The target is a nucleotidyltransferase domain-containing protein from Cyanophyceae.

Target sequence: MLKNIKLPMVEIAQFCQRWNLTEFALFGSVLRDDFCSDSSDIDVMIQFHPDAYAAFKGLDYFGALDQMEAELKSLFARDVDIIVRSSIEKSPNYLRRREILSTAKVIYDSSGSSRSV

Starting nanobody, numbered sequentially along the chain: DVQLVESGGGVVQPGGSLRLSCVASGYTVSDWITGWYRQAPGKEREKVAHIEPDGGTHYADSAKGRFTISRDESKNTVYLQMNSLRPEDTAAYYCRALEVEYFQSYWGQGTLVTVSS

Modelled complex:
């Protein structure tokens, strides 16, 4: 359980299943003392199942991204910034890559486990 | 690193025109999806237009017939030509790029457009 927010774990798992995600993690200020509960965005790292891109066939990719952000905004009652694990893993920005990957807190994974804190 | 720098905003009278520019670095504009979003004060951010790698263009209903998205690959720049501007077009305009392979997006800092007499 994070000190800065209460997590809607059932709704997060449903979100991950709808979008065929293998991972959902939080990072950034939501994990730290400098989080502003009335103004800070939530930073989320996700990973898609390899088949998820096939499910976007015929979809507007920005439309899909907008829909995901809208759903997460409803769940967290604030704006959510999404990054993708595989994209950050290839990032040339070593310090940012290391910070995110070493500090992110995985709260859903493809084993169907919700990782309670 | 990916960077998007918007310019071309300003104050214009109703019926006027502006061209916004988004200079991209860290990717080639013909390889990714690039689009324009806007956010009026107190409103949700909304997509205005985007251009796909193959050159296909897409517009929100509020933009159709008045706005044109285009790109110049030699300058690695995406444009939004805005004609017949209305007071309701007043907003901060943001460039957004999507790396399709990894479903990762990036935002610019925004440029302000004000339509008023």
């Amino acid at each position: 359980m994070l000190k800065n927010i209460k997590l809607p774990m059932v709704e997060i798992a449903q979100f991950c299943q709808r979008w065929n995600l293998t991972e959902f993690a939080l990072f950034g200020s939501v994990l730290r003392d400098d989080f502003c509960s009335d103004s800070s965005d939530i930073d989320v790292m996700i990973q898609f199942h390899p088949d998820a891109y096939a499910a976007f066939k015929g979809l507007d990719y920005f439309g899909a991204l907008d829909q995901m952000e809208a759903e997460l905004k409803s769940l967290f009652a604030r704006d959510v910034d999404i990054i993708v694990r595989s994209s950050i893993e290839k990032s040339p920005n070593y310090l940012r890559r290391r910070e995110i990957l070493s500090t992110a807190k995985v709260i859903y994974d493809s084993s169907g486990s919700s990782r309670s804190v | 690193d990916v960077q998007l720098v918007e310019s071309g905003g300003g104050v214009v009278q109703p019926g006027g025109s502006l061209r916004l520019s988004c200079v991209a670095s860290g990717y080639t504009v013909s390889d990714w999806i690039t689009g324009w979003y806007r956010q009026a004060p107190g409103k949700e951010r909304e997509k205005v237009a985007h251009i796909e790698p193959d050159g296909g263009t897409h517009y929100a209903d509020s933009a159709k017939g008045r706005f044109t998205i285009s790109r110049d690959e030699s300058k690695n720049t995406v444009y939004l030509q805005m004609n017949s501007l209305r007071p309701e077009d007043t907003a901060a305009y943001y460039c957004r790029a999507l790396e399709v392979e990894y479903f990762q997006s990036y935002w610019g800092q925004g440029t302000l457009v004000t339509v008023s007499s």

All structures here are computed, and every effect on binding is an estimate that no experiment has tested.

Round 1 makes the swaps L98F+F103Q in the binder's CDR3, and binding to the target probably deteriorates sharply. In the starting design, L98 rests against target Y61 and F62, while F103 sits among target F48, F56, Y61, A64 and L65. The variant cannot be placed reliably on the target. A polar glutamine seems ill suited to such hydrophobic surroundings, and phenylalanine may crowd position 98, but the two effects cannot be separated. The starting design stays.

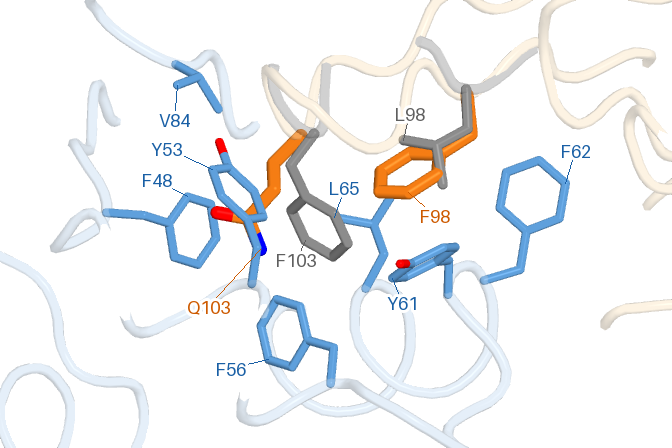
L98F+F103Q laid onto the earlier pose near target F48, F56, Y61, F62 and L65, with old side chains in gray, new ones in orange and target residues in blue. These views use one predicted model apiece and draw its polar contacts as dashes; the text follows the consensus of the predictions, so the two can differ.

Round 2 tests L98S alone, and the predicted verdict is an impaired binder. Serine is too short and polar to cover the rings of target Y61 and F62 as leucine does, which likely explains why no dependable binding arrangement emerges. L98 is retained.

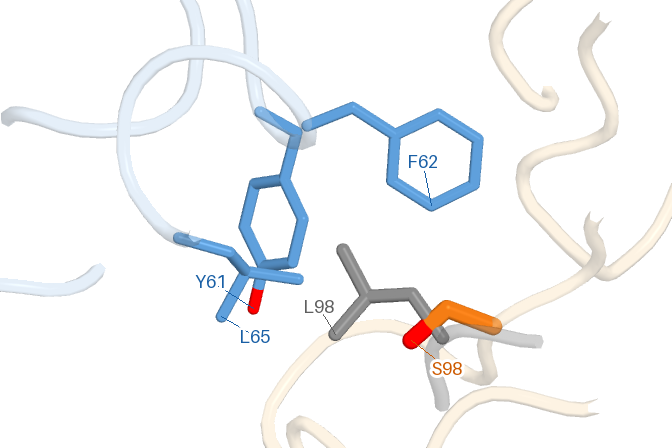
L98S beside target Y61, F62 and L65.

Round 3 introduces Y102H in CDR3, and according to the prediction, this variant binds better than the starting design. Tyrosine lies against S86, S87 and K90 on a target helix. Histidine keeps those contacts and adds a hydrogen bond to S86, while binder L98 now also reaches target L65. The smaller ring, with nitrogens that can donate or accept hydrogen bonds, appears to suit this polar patch. Y102H is carried forward.

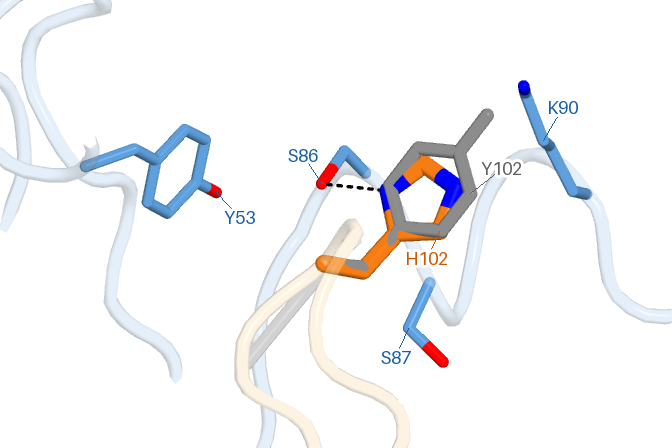
Y102H with target Y53, S86, S87 and K90.

In round 4, upon I33S in CDR1, the complex is predicted to form far less readily than with the best design so far. I33 leans on target Y61 and F62, the same aromatic pair that binder L98 covers. With serine, the model finds no convincing way to dock the binder. As at position 98, the likely cause is the loss of hydrophobic bulk against those rings, and the swap is dropped.

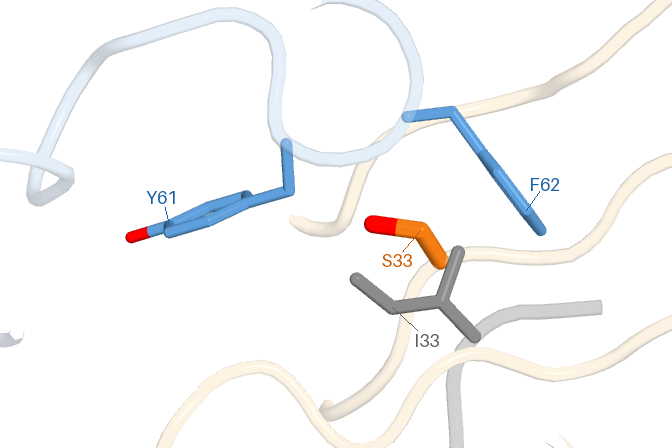
I33S next to target Y61 and F62.

Round 5 combines R96L+E101Y in CDR3, which, judged against the best design so far, confers greatly diminished predicted binding. R96 forms salt bridges with target D66 and E69 and lies along target F62 and L65, whereas E101 only grazes target Y53 and K90. The variant has no well-defined position on the target. Leucine cannot pair with the acidic residues, making it the more obvious suspect, although E101Y may contribute. Neither swap is kept.

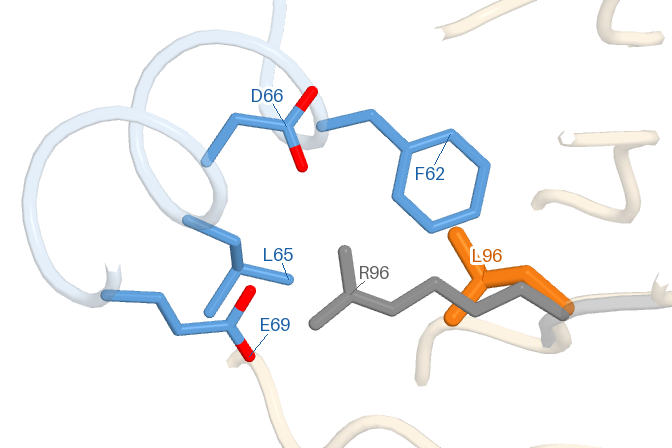
R96L laid onto the earlier pose, with target F62, L65, D66 and E69.

Round 6 makes the CDR3 swap Q104V, and the modeled interaction is severely undermined. Q104 contacts target I83 and S87 and hydrogen bonds to the backbone of V84, in a target strand. Valine is shorter and has no polar group on its side chain, so it probably cannot maintain that link. The bound arrangement becomes uncertain, and Q104 stays.

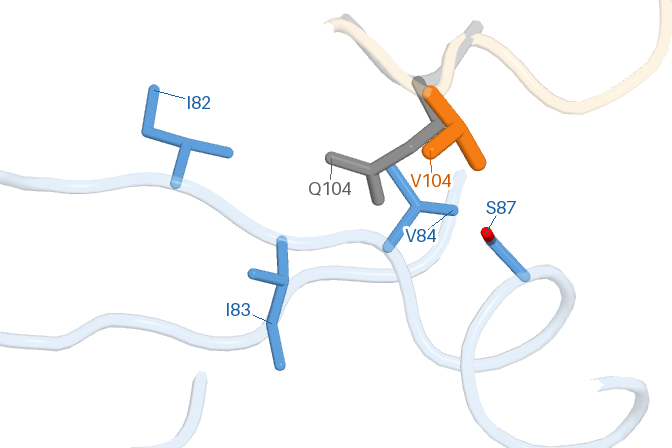
Q104V laid onto the earlier pose, beside target I82, I83, V84 and S87.

Round 7 pairs T28A+H102Y, and binding probably deteriorates. Position 28, in CDR1, has no lasting contact with the target as either threonine or alanine. The restored tyrosine still meets target S86, S87 and K90 but lacks the hydrogen bond to S86. Binder L98 also loses its contact with target L65, and binder Y106 its hydrogen bond to target S87. Since round 3 compares tyrosine and histidine directly, the reversal could account for the decline without any effect of T28A. The Y102H design remains the best so far.

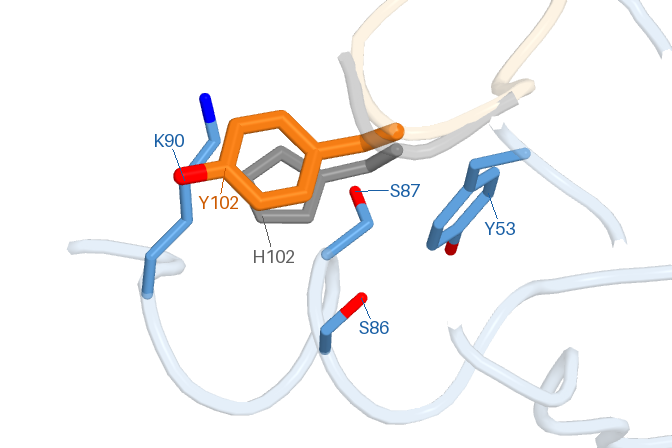
H102Y with target Y53, S86, S87 and K90.

Round 8 tests V100F in CDR3, and the predicted verdict is a roughly equivalent binder. Both valine and phenylalanine contact target Y61, and the larger ring finds no new partner. The position seems to have room for extra hydrophobic bulk without benefiting from it, so V100 stays.

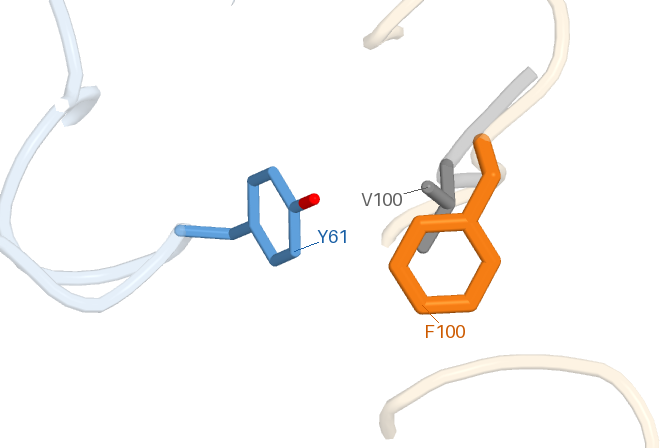
V100F beside target Y61.

Round 9 introduces I33V+E99N, and according to the prediction, the variant binds far worse than the best design so far. Valine shortens the side chain facing target Y61 and F62 by one carbon. E99, in CDR3, forms a salt bridge with target K90 in the starting model, but in the Y102H design it merely brushes target S87. No trustworthy complex is obtained for the variant. Thinner packing, the lost negative charge or both could be responsible, and both swaps are discarded.

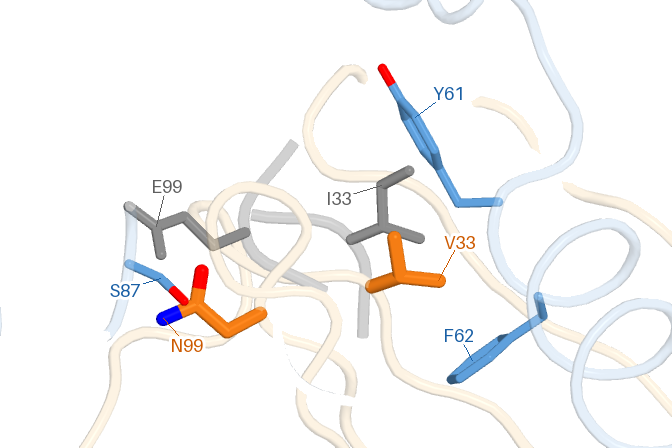
I33V+E99N with target Y61, F62 and S87.

In round 10, upon R96F+S105I in CDR3, the complex is expected to form much less readily. Phenylalanine could in principle replace the packing of R96 against target F62 and L65, but not its salt bridges to D66 and E69. Isoleucine adds bulk where S105 is only just in reach of target L65. The model does not settle on a docked arrangement. This fits a need for charge at position 96, though the second swap clouds the reading, and the pair is rejected.

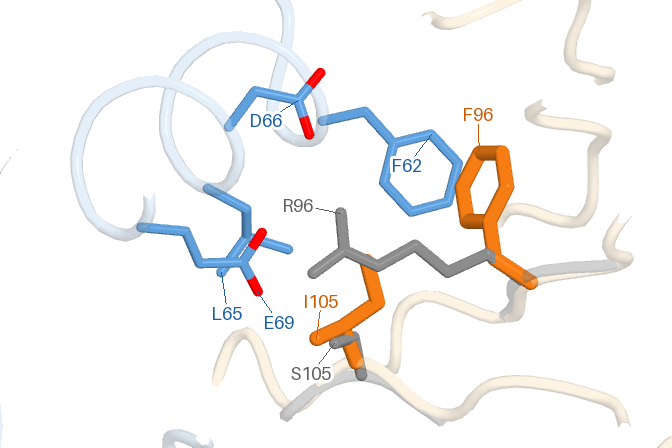
R96F+S105I laid onto the earlier pose, with target F62, L65, D66 and E69.

Round 11 combines G35K+Y106F, which, judged against the best design so far, confers much weaker predicted binding. G35, in CDR1, makes only marginal contact with target F62, and lysine puts a long, charged side chain where there was none. In CDR3, Y106F removes the hydroxyl that presumably makes the hydrogen bond to target S87. The variant's placement is unreliable, and either crowding or the missing bond could be the reason. Neither swap is adopted.

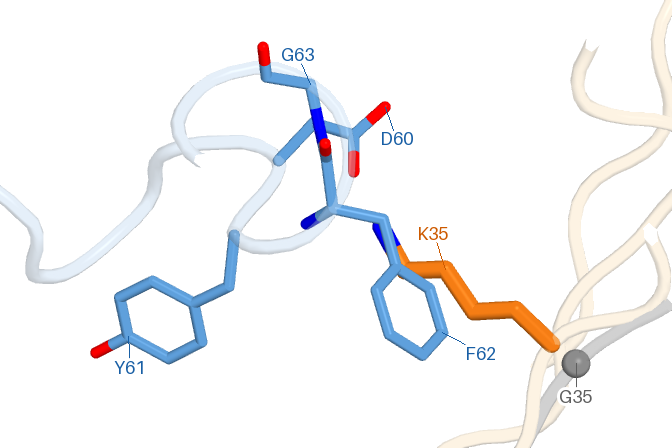
G35K laid onto the earlier pose, near target D60, Y61, F62 and G63.

Round 12 makes the swap F103L, and the modeled interaction is reinforced. Leucine keeps the contacts of phenylalanine with target F48, F56 and Y61 but gives up L65, and binder Y106 loses its hydrogen bond to target S87. These losses do not explain the gain. A smaller, more flexible hydrophobic side chain may simply fit more comfortably among the target's rings. F103L is carried forward alongside Y102H.

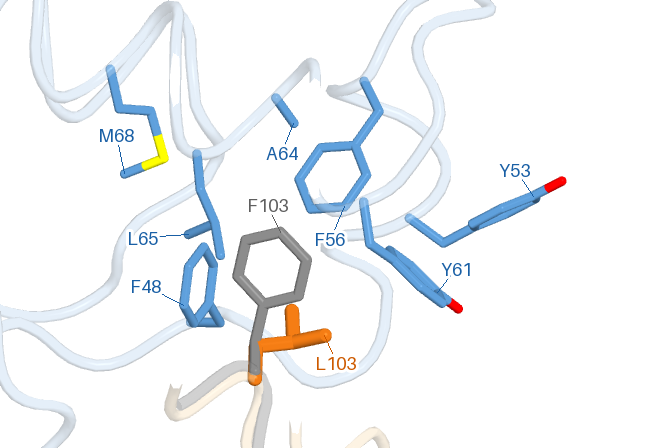
F103L among target F48, Y53, F56, Y61, A64, L65 and M68.

Round 13 pairs H50T+P53R in CDR2, and binding probably improves. H50 contacts target D60 and F62, whereas threonine touches only F62. Binder position 53 has no persistent target contact as proline or arginine. The contacts therefore offer no clear explanation. Threonine may ease crowding beside F62, or replacing proline may let the loop adjust, but neither swap is tested alone. Both join the best design so far.

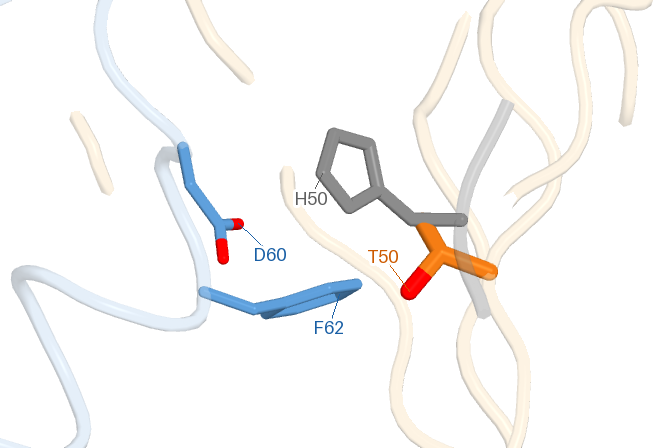
H50T beside target D60 and F62.

Round 14 tests Q104Y, and the predicted verdict is a severely impaired binder. The glutamine's hydrogen bond to the backbone of target V84 and its contacts with I83 and S87 give way to a complex that cannot be modeled with confidence. Tyrosine can form hydrogen bonds, but its hydroxyl sits at the end of a bulky, rigid ring. Together with the valine result, this suggests that the site needs both the shape and the polar amide of glutamine. Q104 is retained.

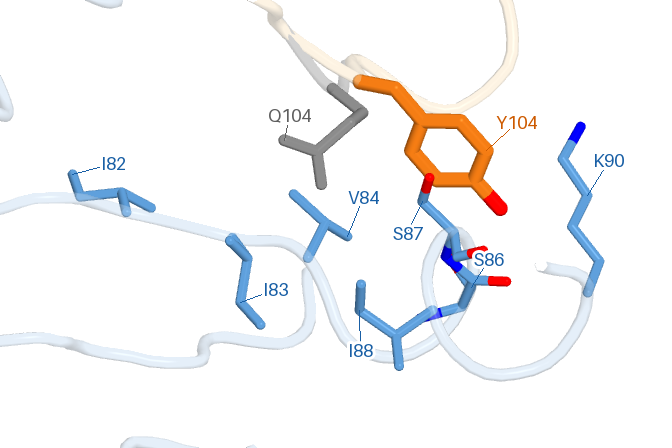
Q104Y laid onto the earlier pose, with target I83, V84, S86, S87 and K90.

Round 15 introduces R96Q, and according to the prediction, the variant binds far worse than the best design so far. Glutamine is polar, but it is neutral and shorter than arginine, so it cannot form salt bridges with target D66 and E69. No reliable binding mode is found. This single swap shows the importance of R96 directly and, with the leucine and phenylalanine variants, points to its positive charge and reach as the reason. R96 stays.

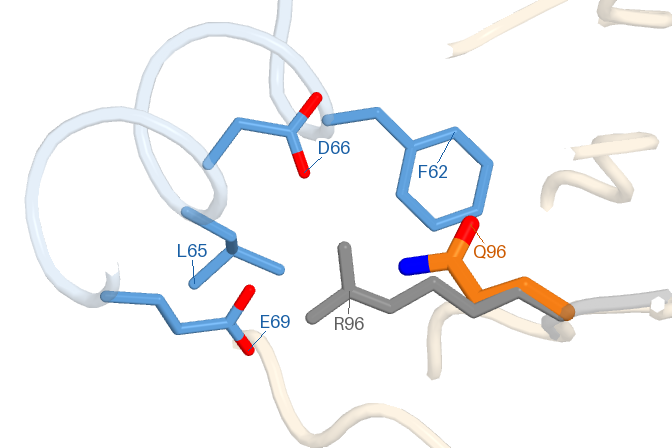
R96Q laid onto the earlier pose, with target F62, L65, D66 and E69.

In round 16, upon G35R, the complex is predicted to form far less readily. Glycine's slight contact with target F62 makes the position look available, and the acidic target residues D60 and D66 are nearby, yet the arginine variant fails to dock convincingly. As with the lysine in round 11, a long side chain may intrude on the space that F62 occupies. G35 is kept.

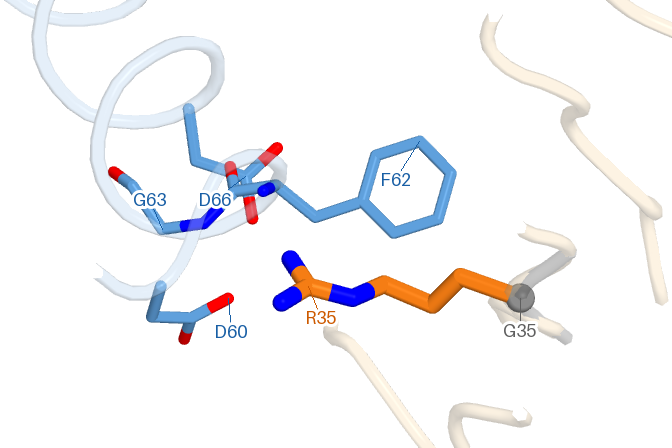
G35R laid onto the earlier pose, near target D60, F62, G63 and D66.

Round 17 tries S105F, which, judged against the best design so far, confers greatly diminished predicted binding. Where serine only skims target L65, phenylalanine presses against L65, I82 and V84. Elsewhere, binder D1 gains contact with target P92, binder L103 with target A52, and binder Q104 a hydrogen bond to target S86. However, H102 loses its hydrogen bond to S86 and its packing against S86 and S87. The new ring appears to shift CDR3 at a cost that the added contacts do not repay, so S105 stays.

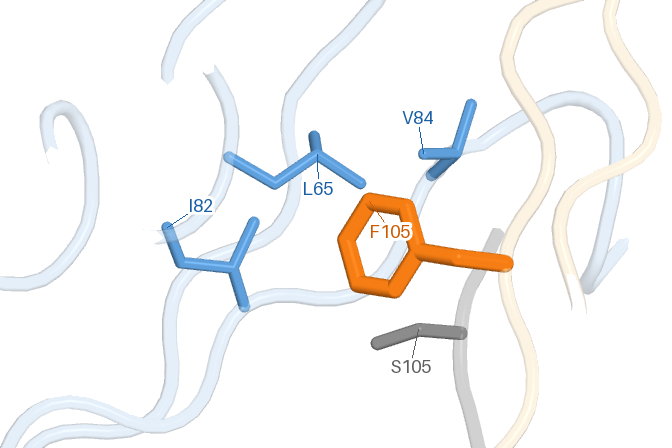
S105F with target L65, I82 and V84.

Round 18 restores two starting residues with H102Y+L103F, and the modeled interaction is undermined. Tyrosine again keeps contact with target S86, S87 and K90 but lacks the hydrogen bond to S86. Phenylalanine adds target L65 to the leucine's contacts with F48, Y53, F56 and Y61, and binder D1 gains a hydrogen bond to target N93. The decline agrees with rounds 3 and 12, which each favor the smaller residue, although the share of each reversal is unknown. H102 and L103 are retained.

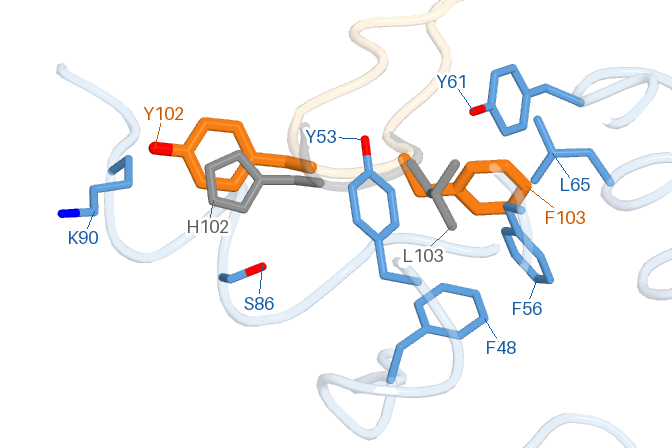
H102Y+L103F with target F48, Y53, F56, Y61, L65, S86 and K90.

Round 19 combines E99W+Q104M, and binding probably deteriorates sharply. Tryptophan replaces a glutamate that has only glancing contact with target K90. Methionine is close to glutamine in length but has no amide to offer the backbone of target V84. The variant has no dependable placement on the target. The result matches the other swaps at position 104, but the bulk or lost charge at position 99 may also matter, and neither swap is kept.

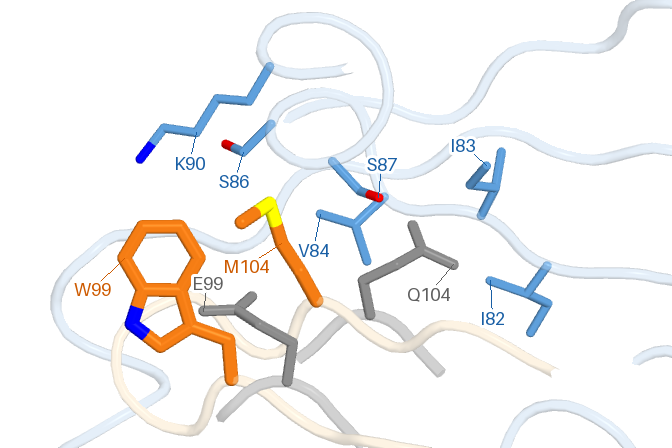
E99W+Q104M with target I82, I83, V84, S86, S87 and K90.

The best design overall is the one from round 13, carrying H50T+P53R+Y102H+F103L. It is predicted to bind far better than the starting design, and its interface is modeled with confidence.

Final sequence: DVQLVESGGGVVQPGGSLRLSCVASGYTVSDWITGWYRQAPGKEREKVATIERDGGTHYADSAKGRFTISRDESKNTVYLQMNSLRPEDTAAYYCRALEVEHLQSYWGQGTLVTVSS

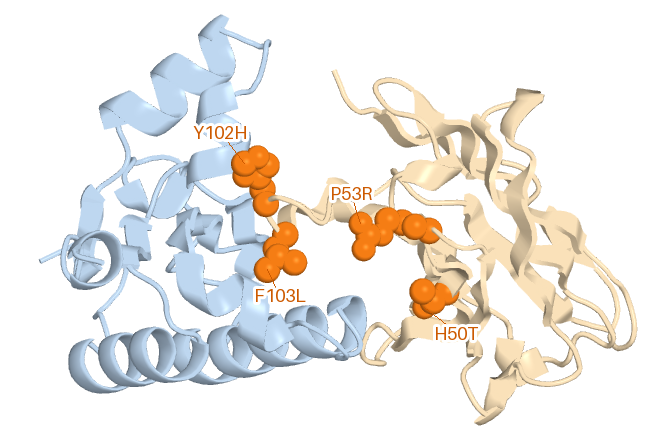
The whole final complex, with the target in pale blue, the binder in pale orange and the side chains that differ from the start as orange spheres.

Against this target, the predictions favor a binder that covers an aromatic patch with well-fitted hydrophobic side chains. Binder I33 and L98 lie on target Y61 and F62, and serine is a poor substitute for either. T50 adds contact with F62, and position 100 accepts valine or phenylalanine against Y61. At position 103, among target F48, Y53, F56 and Y61, leucine is preferred to phenylalanine.

Around that patch, the predictions favor specific polar partners: arginine at 96 for target D66 and E69, glutamine at 104 for the backbone of target V84, and histidine at 102 for target S86. The final model also has hydrogen bonds from binder Y37 to target D66 and binder Y106 to target S87, and salt bridges from binder E44 to target K73 and binder K47 to target D60, though none of these is tested on its own.

The changes to avoid are neutralizing R96, replacing Q104, cutting I33 or L98 down to a small polar residue, and putting large side chains at G35 or S105. Extra bulk and extra contacts are poor guides here, since the two individually tested swaps that improve predicted binding both make a side chain smaller while preserving its main contacts.